Q: A phenylalanine sits between a proline and a glutamate in one loop of the target. What protein is this, and what faces it?

A: The target is a glutathione S-transferase family protein from Shimia, and the binder is a nanobody. All structures and binding effects here are computed, not measured, and may be mistaken.

Q: Here is the target: MSGTSFAAPVTLCGFEDSIYTKVAMMALAAKPVAFEMQHEDPFEKVGAESHPFGRVPVLKHGDFTVYETGAITRYIERAFEGVCLVPDDAECVARMDQVIAIADNYAYWPMVRQAYAHAVVRKQAGIDWDKALVDVGLAAAEMVLAELDTIAREGHVLNGLRITLADCQLAPMLAAFAQVPKGQELIARHWALNRWLTWISHSRVFRQAVGELR

And the starting nanobody, numbered sequentially rather than by an antibody scheme: DVQLVESGGGLVQPGGSLRLSCAASGRGFSRLAMGWFRQAPGKAREFVVAITGRGKTEDAVSLEGRFTISRDNAKNTVYLQINSLRPEDTAVYYCASVYVFEPFNLREARTYDYWGQGTLVTVSS

Computed backbone of the complex, before any changes:
Amino acid sequence: MSGTSFAAPVTLCGFEDSIYTKVAMMALAAKPVAFEMQHEDPFEKVGAESHPFGRVPVLKHGDFTVYETGAITRYIERAFEGVCLVPDDAECVARMDQVIAIADNYAYWPMVRQAYAHAVVRKQAGIDWDKALVDVGLAAAEMVLAELDTIAREGHVLNGLRITLADCQLAPMLAAFAQVPKGQELIARHWALNRWLTWISHSRVFRQAVGELR
Amino acid sequence: DVQLVESGGGLVQPGGSLRLSCAASGRGFSRLAMGWFRQAPGKAREFVVAITGRGKTEDAVSLEGRFTISRDNAKNTVYLQINSLRPEDTAVYYCASVYVFEPFNLREARTYDYWGQGTLVTVSS
Repeated sequence: MSGTSFAAPVTLCGFEDSIYTKVAMMALAAKPVAFEMQHEDPFEKVGAESHPFGRVPVLKHGDFTVYETGAITRYIERAFEGVCLVPDDAECVARMDQVIAIADNYAYWPMVRQAYAHAVVRKQAGIDWDKALVDVGLAAAEMVLAELDTIAREGHVLNGLRITLADCQLAPMLAAFAQVPKGQELIARHWALNRWLTWISHSRVFRQAVGELR
Repeated sequence: DVQLVESGGGLVQPGGSLRLSCAASGRGFSRLAMGWFRQAPGKAREFVVAITGRGKTEDAVSLEGRFTISRDNAKNTVYLQINSLRPEDTAVYYCASVYVFEPFNLREARTYDYWGQGTLVTVSS
């Protein structure tokens, strides 16, 4: 095998404002790997061309293509040297996976598709937005924030000491929710989760993938 | 609240043509992606055609180009032109809208935030 062929190009197919593209970008930024962004502009395309279900993100590494954010971030962890994003201890791994599942199954819809999409994205774009959906999203988010705060207080993950795949999965969603005024207020009531969000927001990884916390 | 109201359905002969309309209420229509779906009796709702906020279109390949979407942003209206109608095109046709954010697939019904009540197209046999 040639030494020049092991440095296969890395491309992330996505949309920079996509929460799940930002999750993949955080994992990539934690590794000493250069990558190119292939933009899948949602205003110019009916669906992403690289994904069999038309979604983002998709990672290309040489001739290998992987989609689904959880598969992408696990691939990044194993394929590239650098900071270890998966802890060794069984209890820490269990909490990492628990946070990832909570983010995908219980946080994303109320915090991002309901509250953030309407109170921030649609409102800023000058598009009609639905206050009732914002209120439903805020209400559903309360139990999710409380549980995430309990996990953060425990300290296996979301602990302000190291970045794991749990941090990558959750931070973009919480950053978006923090832009909703009532959302920021709800996060602030949970001191361990809020302290973690503040900590991650100052990291190079977060600033490269997400930007400034507002 | 955003509302979508379809019109133009009815009874047509095979080989005929029909134009459906979908009037949208609210601000920012020109920035929304719009889609047409249909549901035949006893069948799942299926994708027909979509148009992005910047006017790019894509139809379902199985429909052989017989279905064309267009929009009139001044009237907050999207249209579905159906040509060469066949009995299997008999269905309730639904208009849907979304401000594309993520997920990023206008061919999937779950992408859309708002739906009209539907308009029935019947193609006589």

Are Glu102Ala and Glu108Asn, both in CDR3, predicted to give a stronger binder or a weaker one?

A: A much weaker one. Glu102 normally hydrogen-bonds to the target's Ser18 and the backbone of Ile19 and Tyr20, while Glu108 forms a salt bridge with its Arg55. The variant has no reliable pose, and losing either carboxylate could be responsible.

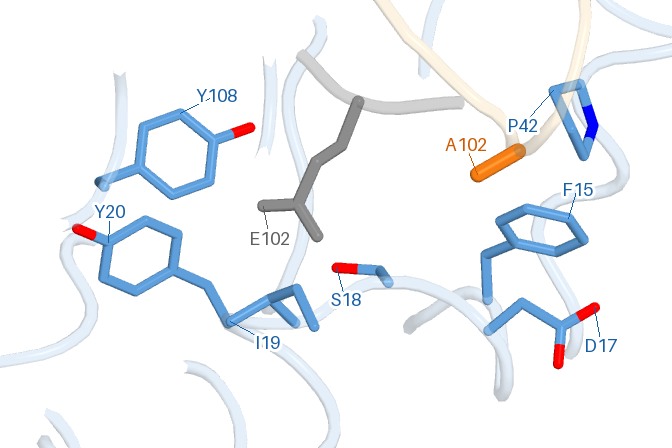
Glu102Ala near the target's Ser18, Ile19 and Tyr20, with the old side chain gray, the new one orange and target residues blue. The close-ups each come from a single predicted structure, whose polar contacts are dashed; the text goes by what most predictions agree on, which may be fewer bonds.

Q: Do Gly26Pro and Pro103Ala strengthen or weaken the modelled complex?

A: Neither, to any clear degree. Position 26, in CDR1, only grazes the target's Asp128 either way. Ala103 loses the proline's packing on the target's Arg55, and Glu102 sheds some hydrogen bonds, but the binder's Tyr114 gains one to Asp130, perhaps compensating. The starting design stays.

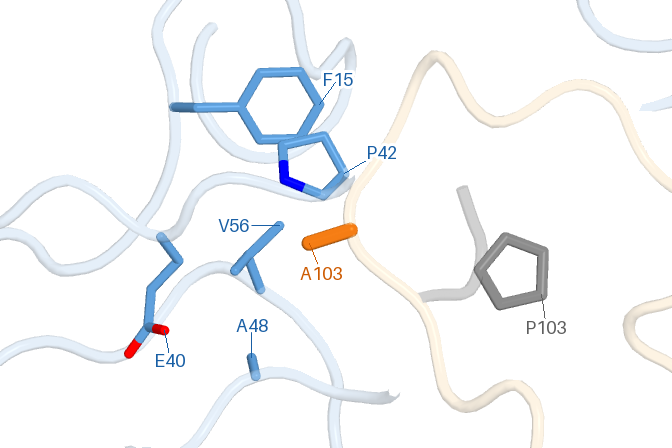
Pro103Ala near the target's Phe15, Pro42 and Val56.

Q: Do Gly53Asn and Phe104His push the predicted affinity up or down?

A: Sharply down, with no dependable pose. Gly53, in CDR2, hardly reaches the target's Phe43, but Phe104 nestles among target residues including Pro42, Ala48 and Val56. A more polar histidine may suit those nonpolar neighbors poorly, though Asn53 could also contribute.

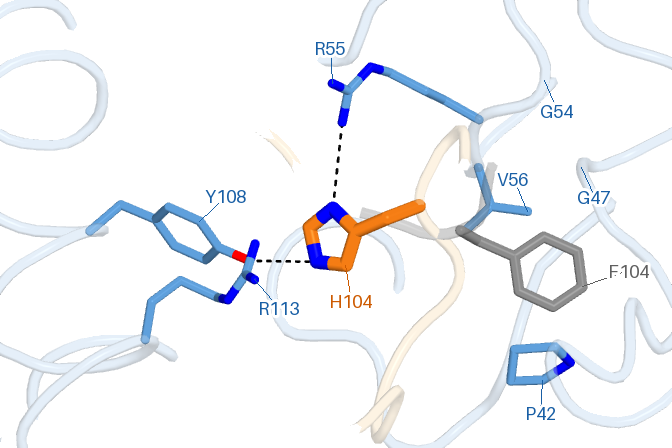
Phe104His near the target's Pro42, Gly47 and Val56.

Q: Evaluate Thr52Val with Gly53Ala: better binder, worse or equivalent?

A: Better, by prediction, so this becomes the best design so far. Val52 gives up threonine's hydrogen bond to the backbone of the target's Phe43 but packs along Phe43 to Val46. Ala53 now rests on Phe43, and the binder's Arg54 gains a backbone hydrogen bond with it. Small nonpolar groups seem to suit this aromatic loop, although the two mutations share the credit.

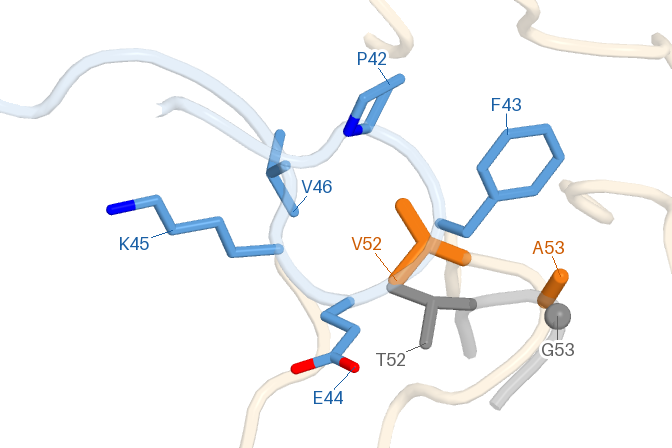
Thr52Val and Gly53Ala beside the target's loop from Pro42 to Val46.

Q: Is predicted binding better after adding Gly55Asp and Glu102Lys?

A: No, it is far worse, and no convincing pose emerges. Lysine cannot accept the hydrogen bonds that Glu102 takes from the target's Ser18 and Ile19 backbone. Asp55 also replaces a flexible CDR2 glycine that skims Phe43, bringing negative charge toward an acidic target loop.

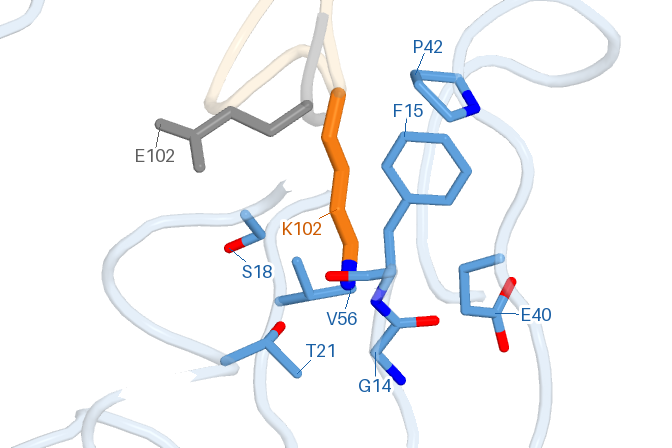
Glu102Lys near the target's Phe15, Ser18 and Glu40.

Q: Should Val98His with Tyr114Arg bind more strongly or more weakly than the best design so far?

A: Much more weakly, the prediction says, with the pose unresolved. In CDR3, Val98 lies at the fringe of the target's Arg113 and Arg122, and Tyr114 leans on its His118. Added bulk at 98 or positive charge near this basic patch might be the trouble.

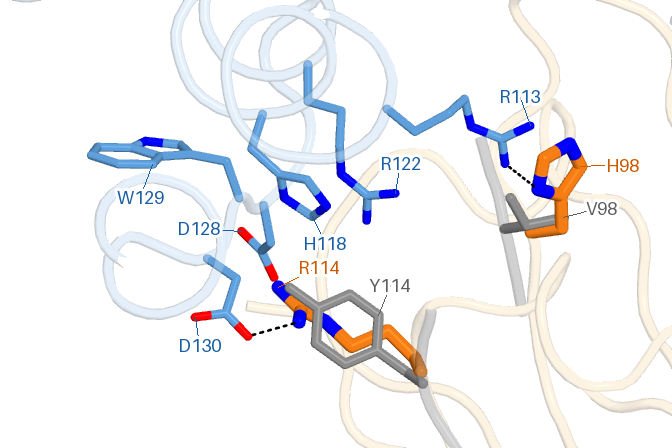
Val98His and Tyr114Arg near the target's Arg113, His118 and Arg122.

Q: Would Arg31Tyr and Asp113Trp strengthen or weaken the complex?

A: They are predicted to weaken it greatly, leaving no trustworthy pose. Arg31, in CDR1, hydrogen-bonds to the backbone of the target's Ala125 and packs on Ile127. Asp113, in CDR3, pairs with the target's Arg122 and hydrogen-bonds to His118. Bulky aromatics probably cannot reproduce these polar links.

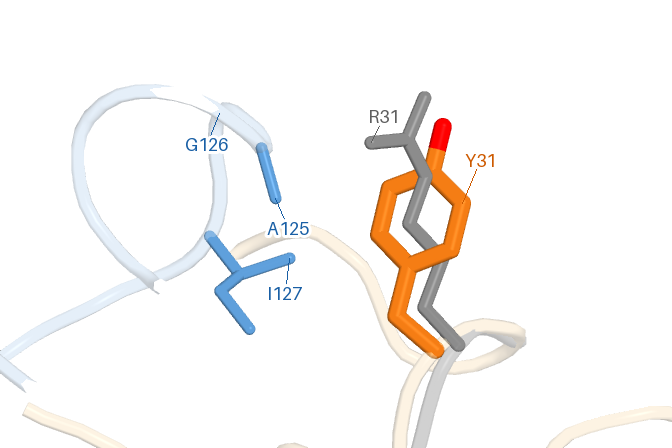
Arg31Tyr near the target's Ala125, Gly126 and Ile127.

Q: Which way do Arg54Glu and Tyr114Trp move the affinity?

A: Down, in the model. Glu54 keeps its backbone hydrogen bond and packing but loses arginine's salt bridges to the target's Asp41 and Glu44. Trp114 leaves the target's His118 for Asp128, Trp129 and Asp130, hydrogen-bonding to the last. Those new contacts bring no net gain, and this step alone cannot assign the cost.

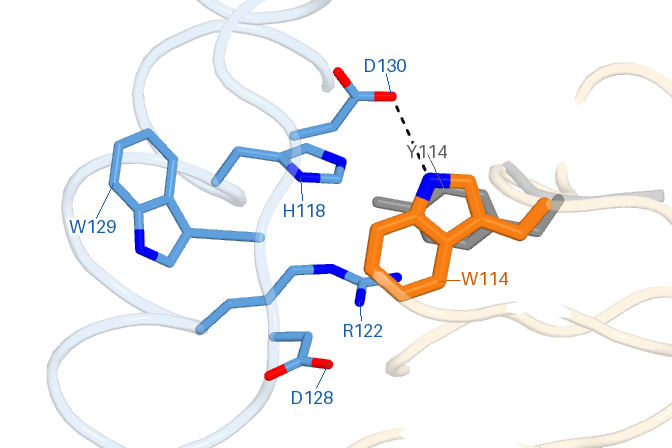
Tyr114Trp near the target's His118, Asp128, Trp129 and Asp130.

Q: How do you rate Val52Tyr with Tyr99Trp?

A: As a far worse predicted binder, without a credible pose. Val52 already sits against the target's Phe43 loop, while Tyr99, in CDR3, fits among Phe43, Val121, Arg122, Ala125 and Ile127. Both side chains grow, so crowding is a plausible cause.

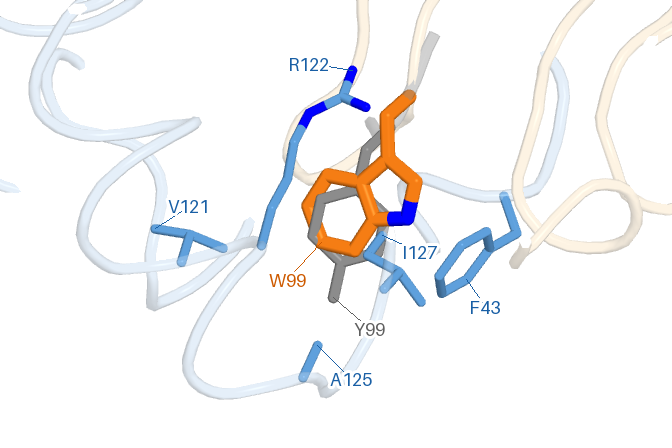
Tyr99Trp among the target's Phe43, Val121, Ala125 and Ile127.

Q: Does binding improve with Tyr99Phe and Asp113Ser?

A: No, it is predicted to be much worse. Phe99 keeps all the tyrosine's packing partners, whereas Ser113 loses both the salt bridge to the target's Arg122 and the hydrogen bond to His118. That points toward the missing carboxylate, without clearing the loss of tyrosine's hydroxyl.

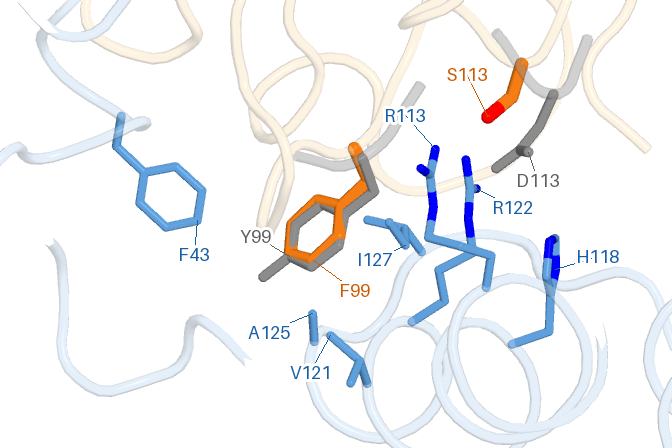
Tyr99Phe and Asp113Ser near the target's Phe43, His118 and Arg122.

Q: Do Glu102Leu and Leu106Pro make a stronger binder or a weaker one?

A: A far weaker one is expected, and its placement is uncertain. Leucine cannot make glutamate's hydrogen bonds to the target's Ser18, Ile19 and Tyr108. Proline replaces a leucine that rests on the target's Val46, and it may also distort CDR3.

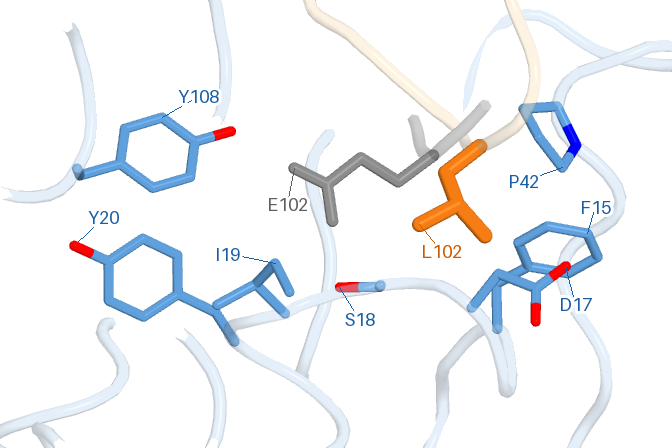
Glu102Leu near the target's Ser18, Ile19 and Tyr108.

Q: Is the complex strengthened or weakened by Ala53Ile and Arg110Phe?

A: Greatly weakened, as computed. Ile53 still packs on the target's Phe43, and Phe110, in CDR3, still packs on its Trp109. The binder's Tyr99 loses touch with Phe43, possibly displaced by the larger isoleucine, but the contacts don't really explain so large a drop.

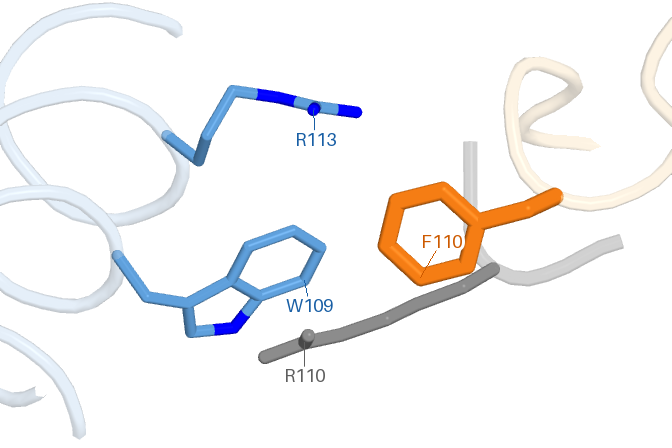
Arg110Phe beside the target's Trp109 and Arg113.

Q: Do Arg54Glu and Arg110Ala raise or lower the affinity?

A: Neither, it seems: the prediction is about level, and the best design so far stays. Glu54 again loses the salt bridges but holds its backbone bond to the target's Phe43, and Ala110 only brushes Trp109. Unless the effects cancel, both arginines are dispensable, which casts suspicion on Trp114 in the earlier pairing.

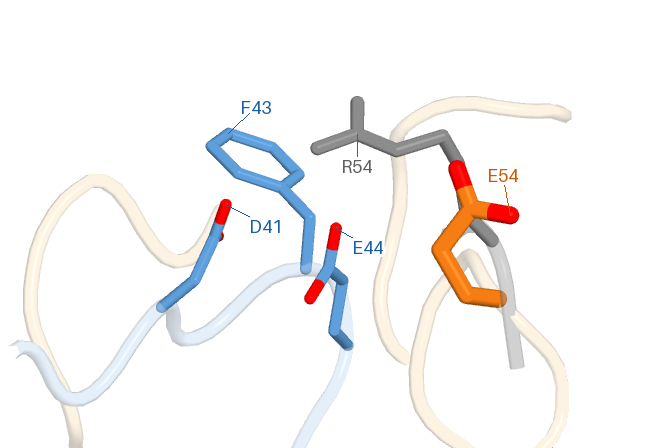
Arg54Glu beside the target's Asp41, Phe43 and Glu44.

Q: What is the verdict on Val98Thr with Val100Met?

A: A better predicted binder, and both mutations are carried forward. Thr98 remains marginal to the target's Arg122, and Met100 packs on its Pro42, as valine did. Elsewhere, the binder's Asp113 gains packing on His118 and Leu133, and Asn105 on Arg55, while Val52 and Phe101 lose some. CDR3 may settle more favorably, but the contacts single out neither mutation.

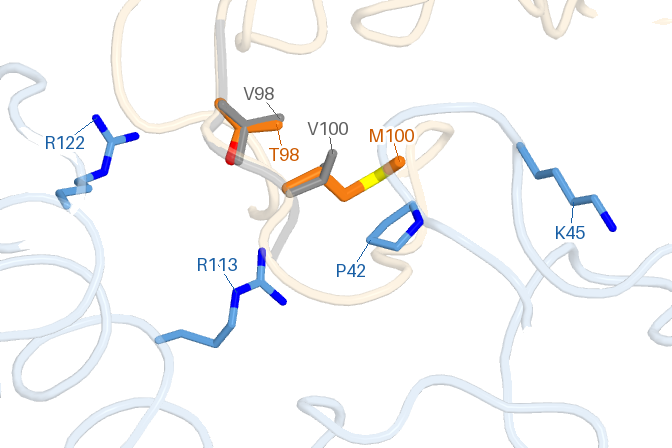
Val98Thr and Val100Met near the target's Pro42, Arg113 and Arg122.

Q: Is binding better after Pro103Glu and Arg110Ala, or not?

A: Not better; the model makes it far worse. Pro103 packs on the target's Pro42 and Val56, whereas Glu103 only skirts Arg55, Tyr108 and Arg113. Ala110 again loses most contact with Trp109. Since alanine was tolerated at each position in earlier pairings, a large charged group at 103 is the likelier problem.

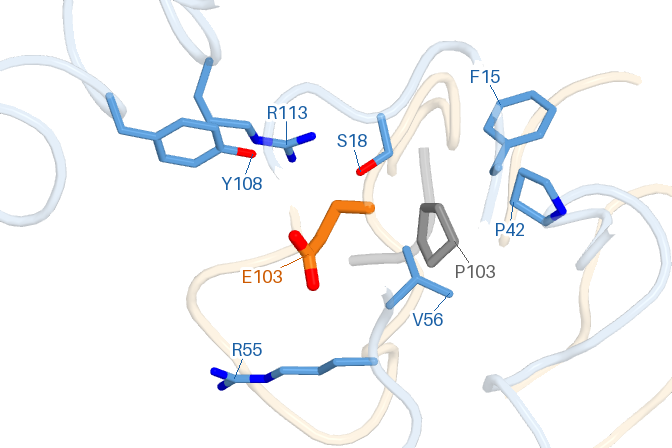
Pro103Glu near the target's Pro42, Arg55 and Val56.

Q: Would you expect a stronger or weaker binder from Thr111Ser and Asp113Trp?

A: A much weaker one is predicted, with no settled pose. Thr111 bonds to the target's Arg113 through its backbone, which serine could do too. Trp113, however, removes the salt bridge to the target's Arg122 and adds bulk beside His118 and Leu133, making it the main suspect.

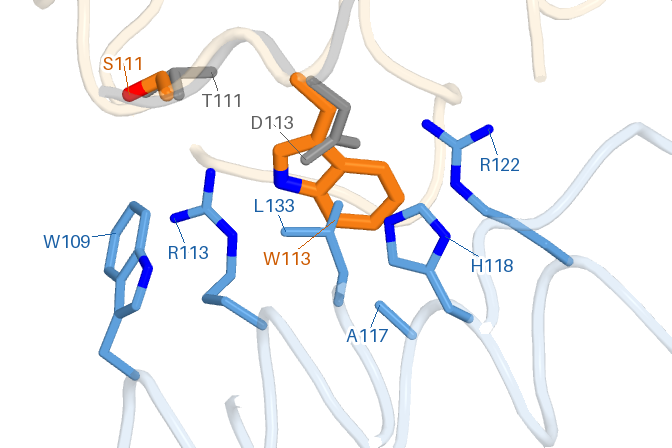
Thr111Ser and Asp113Trp near the target's Arg113, His118 and Arg122.

Q: Which design is best overall?

A: The one carrying Thr52Val, Gly53Ala, Val98Thr and Val100Met. It is predicted to bind far better than the start, with moderate confidence in the modelled interface.

Its sequence is: DVQLVESGGGLVQPGGSLRLSCAASGRGFSRLAMGWFRQAPGKAREFVVAIVARGKTEDAVSLEGRFTISRDNAKNTVYLQINSLRPEDTAVYYCASTYMFEPFNLREARTYDYWGQGTLVTVSS

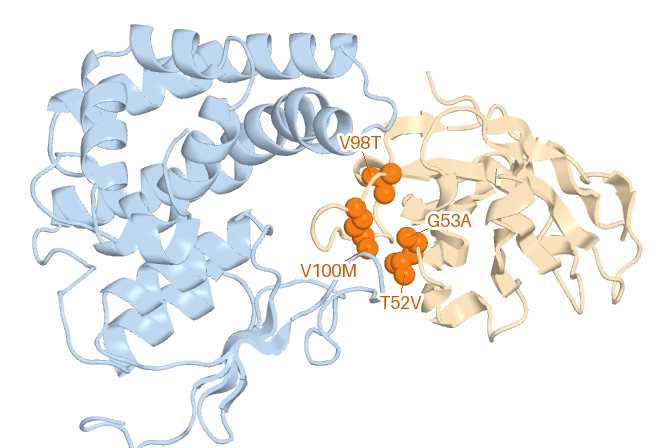
The final complex, with the target pale blue, the binder pale orange and the side chains at 52, 53, 98 and 100 as orange spheres.

Q: What does this target want from a binder?

A: The predictions favor two acidic anchors in CDR3: Glu102 for the target's Ser18, Ile19 and Tyr108, and Asp113 for its Arg122. Every variant replacing either fares far worse, though always with a second mutation present.

Around the target's Phe43, they favor small nonpolar residues at binder positions 52 and 53, with tyrosine at 99 bridging to the helix bearing Val121. Thr98 and Met100 help as a pair, and the binder's Phe101, Pro103, Phe104 and Leu106 supply further nonpolar packing. The arginines at 54 and 110 appear less essential.

They argue against extra bulk at 52, 53 or 99, glutamate at 103, histidine at 104 and replacing Tyr114 with arginine or tryptophan, though each of these cautions rests on paired mutations.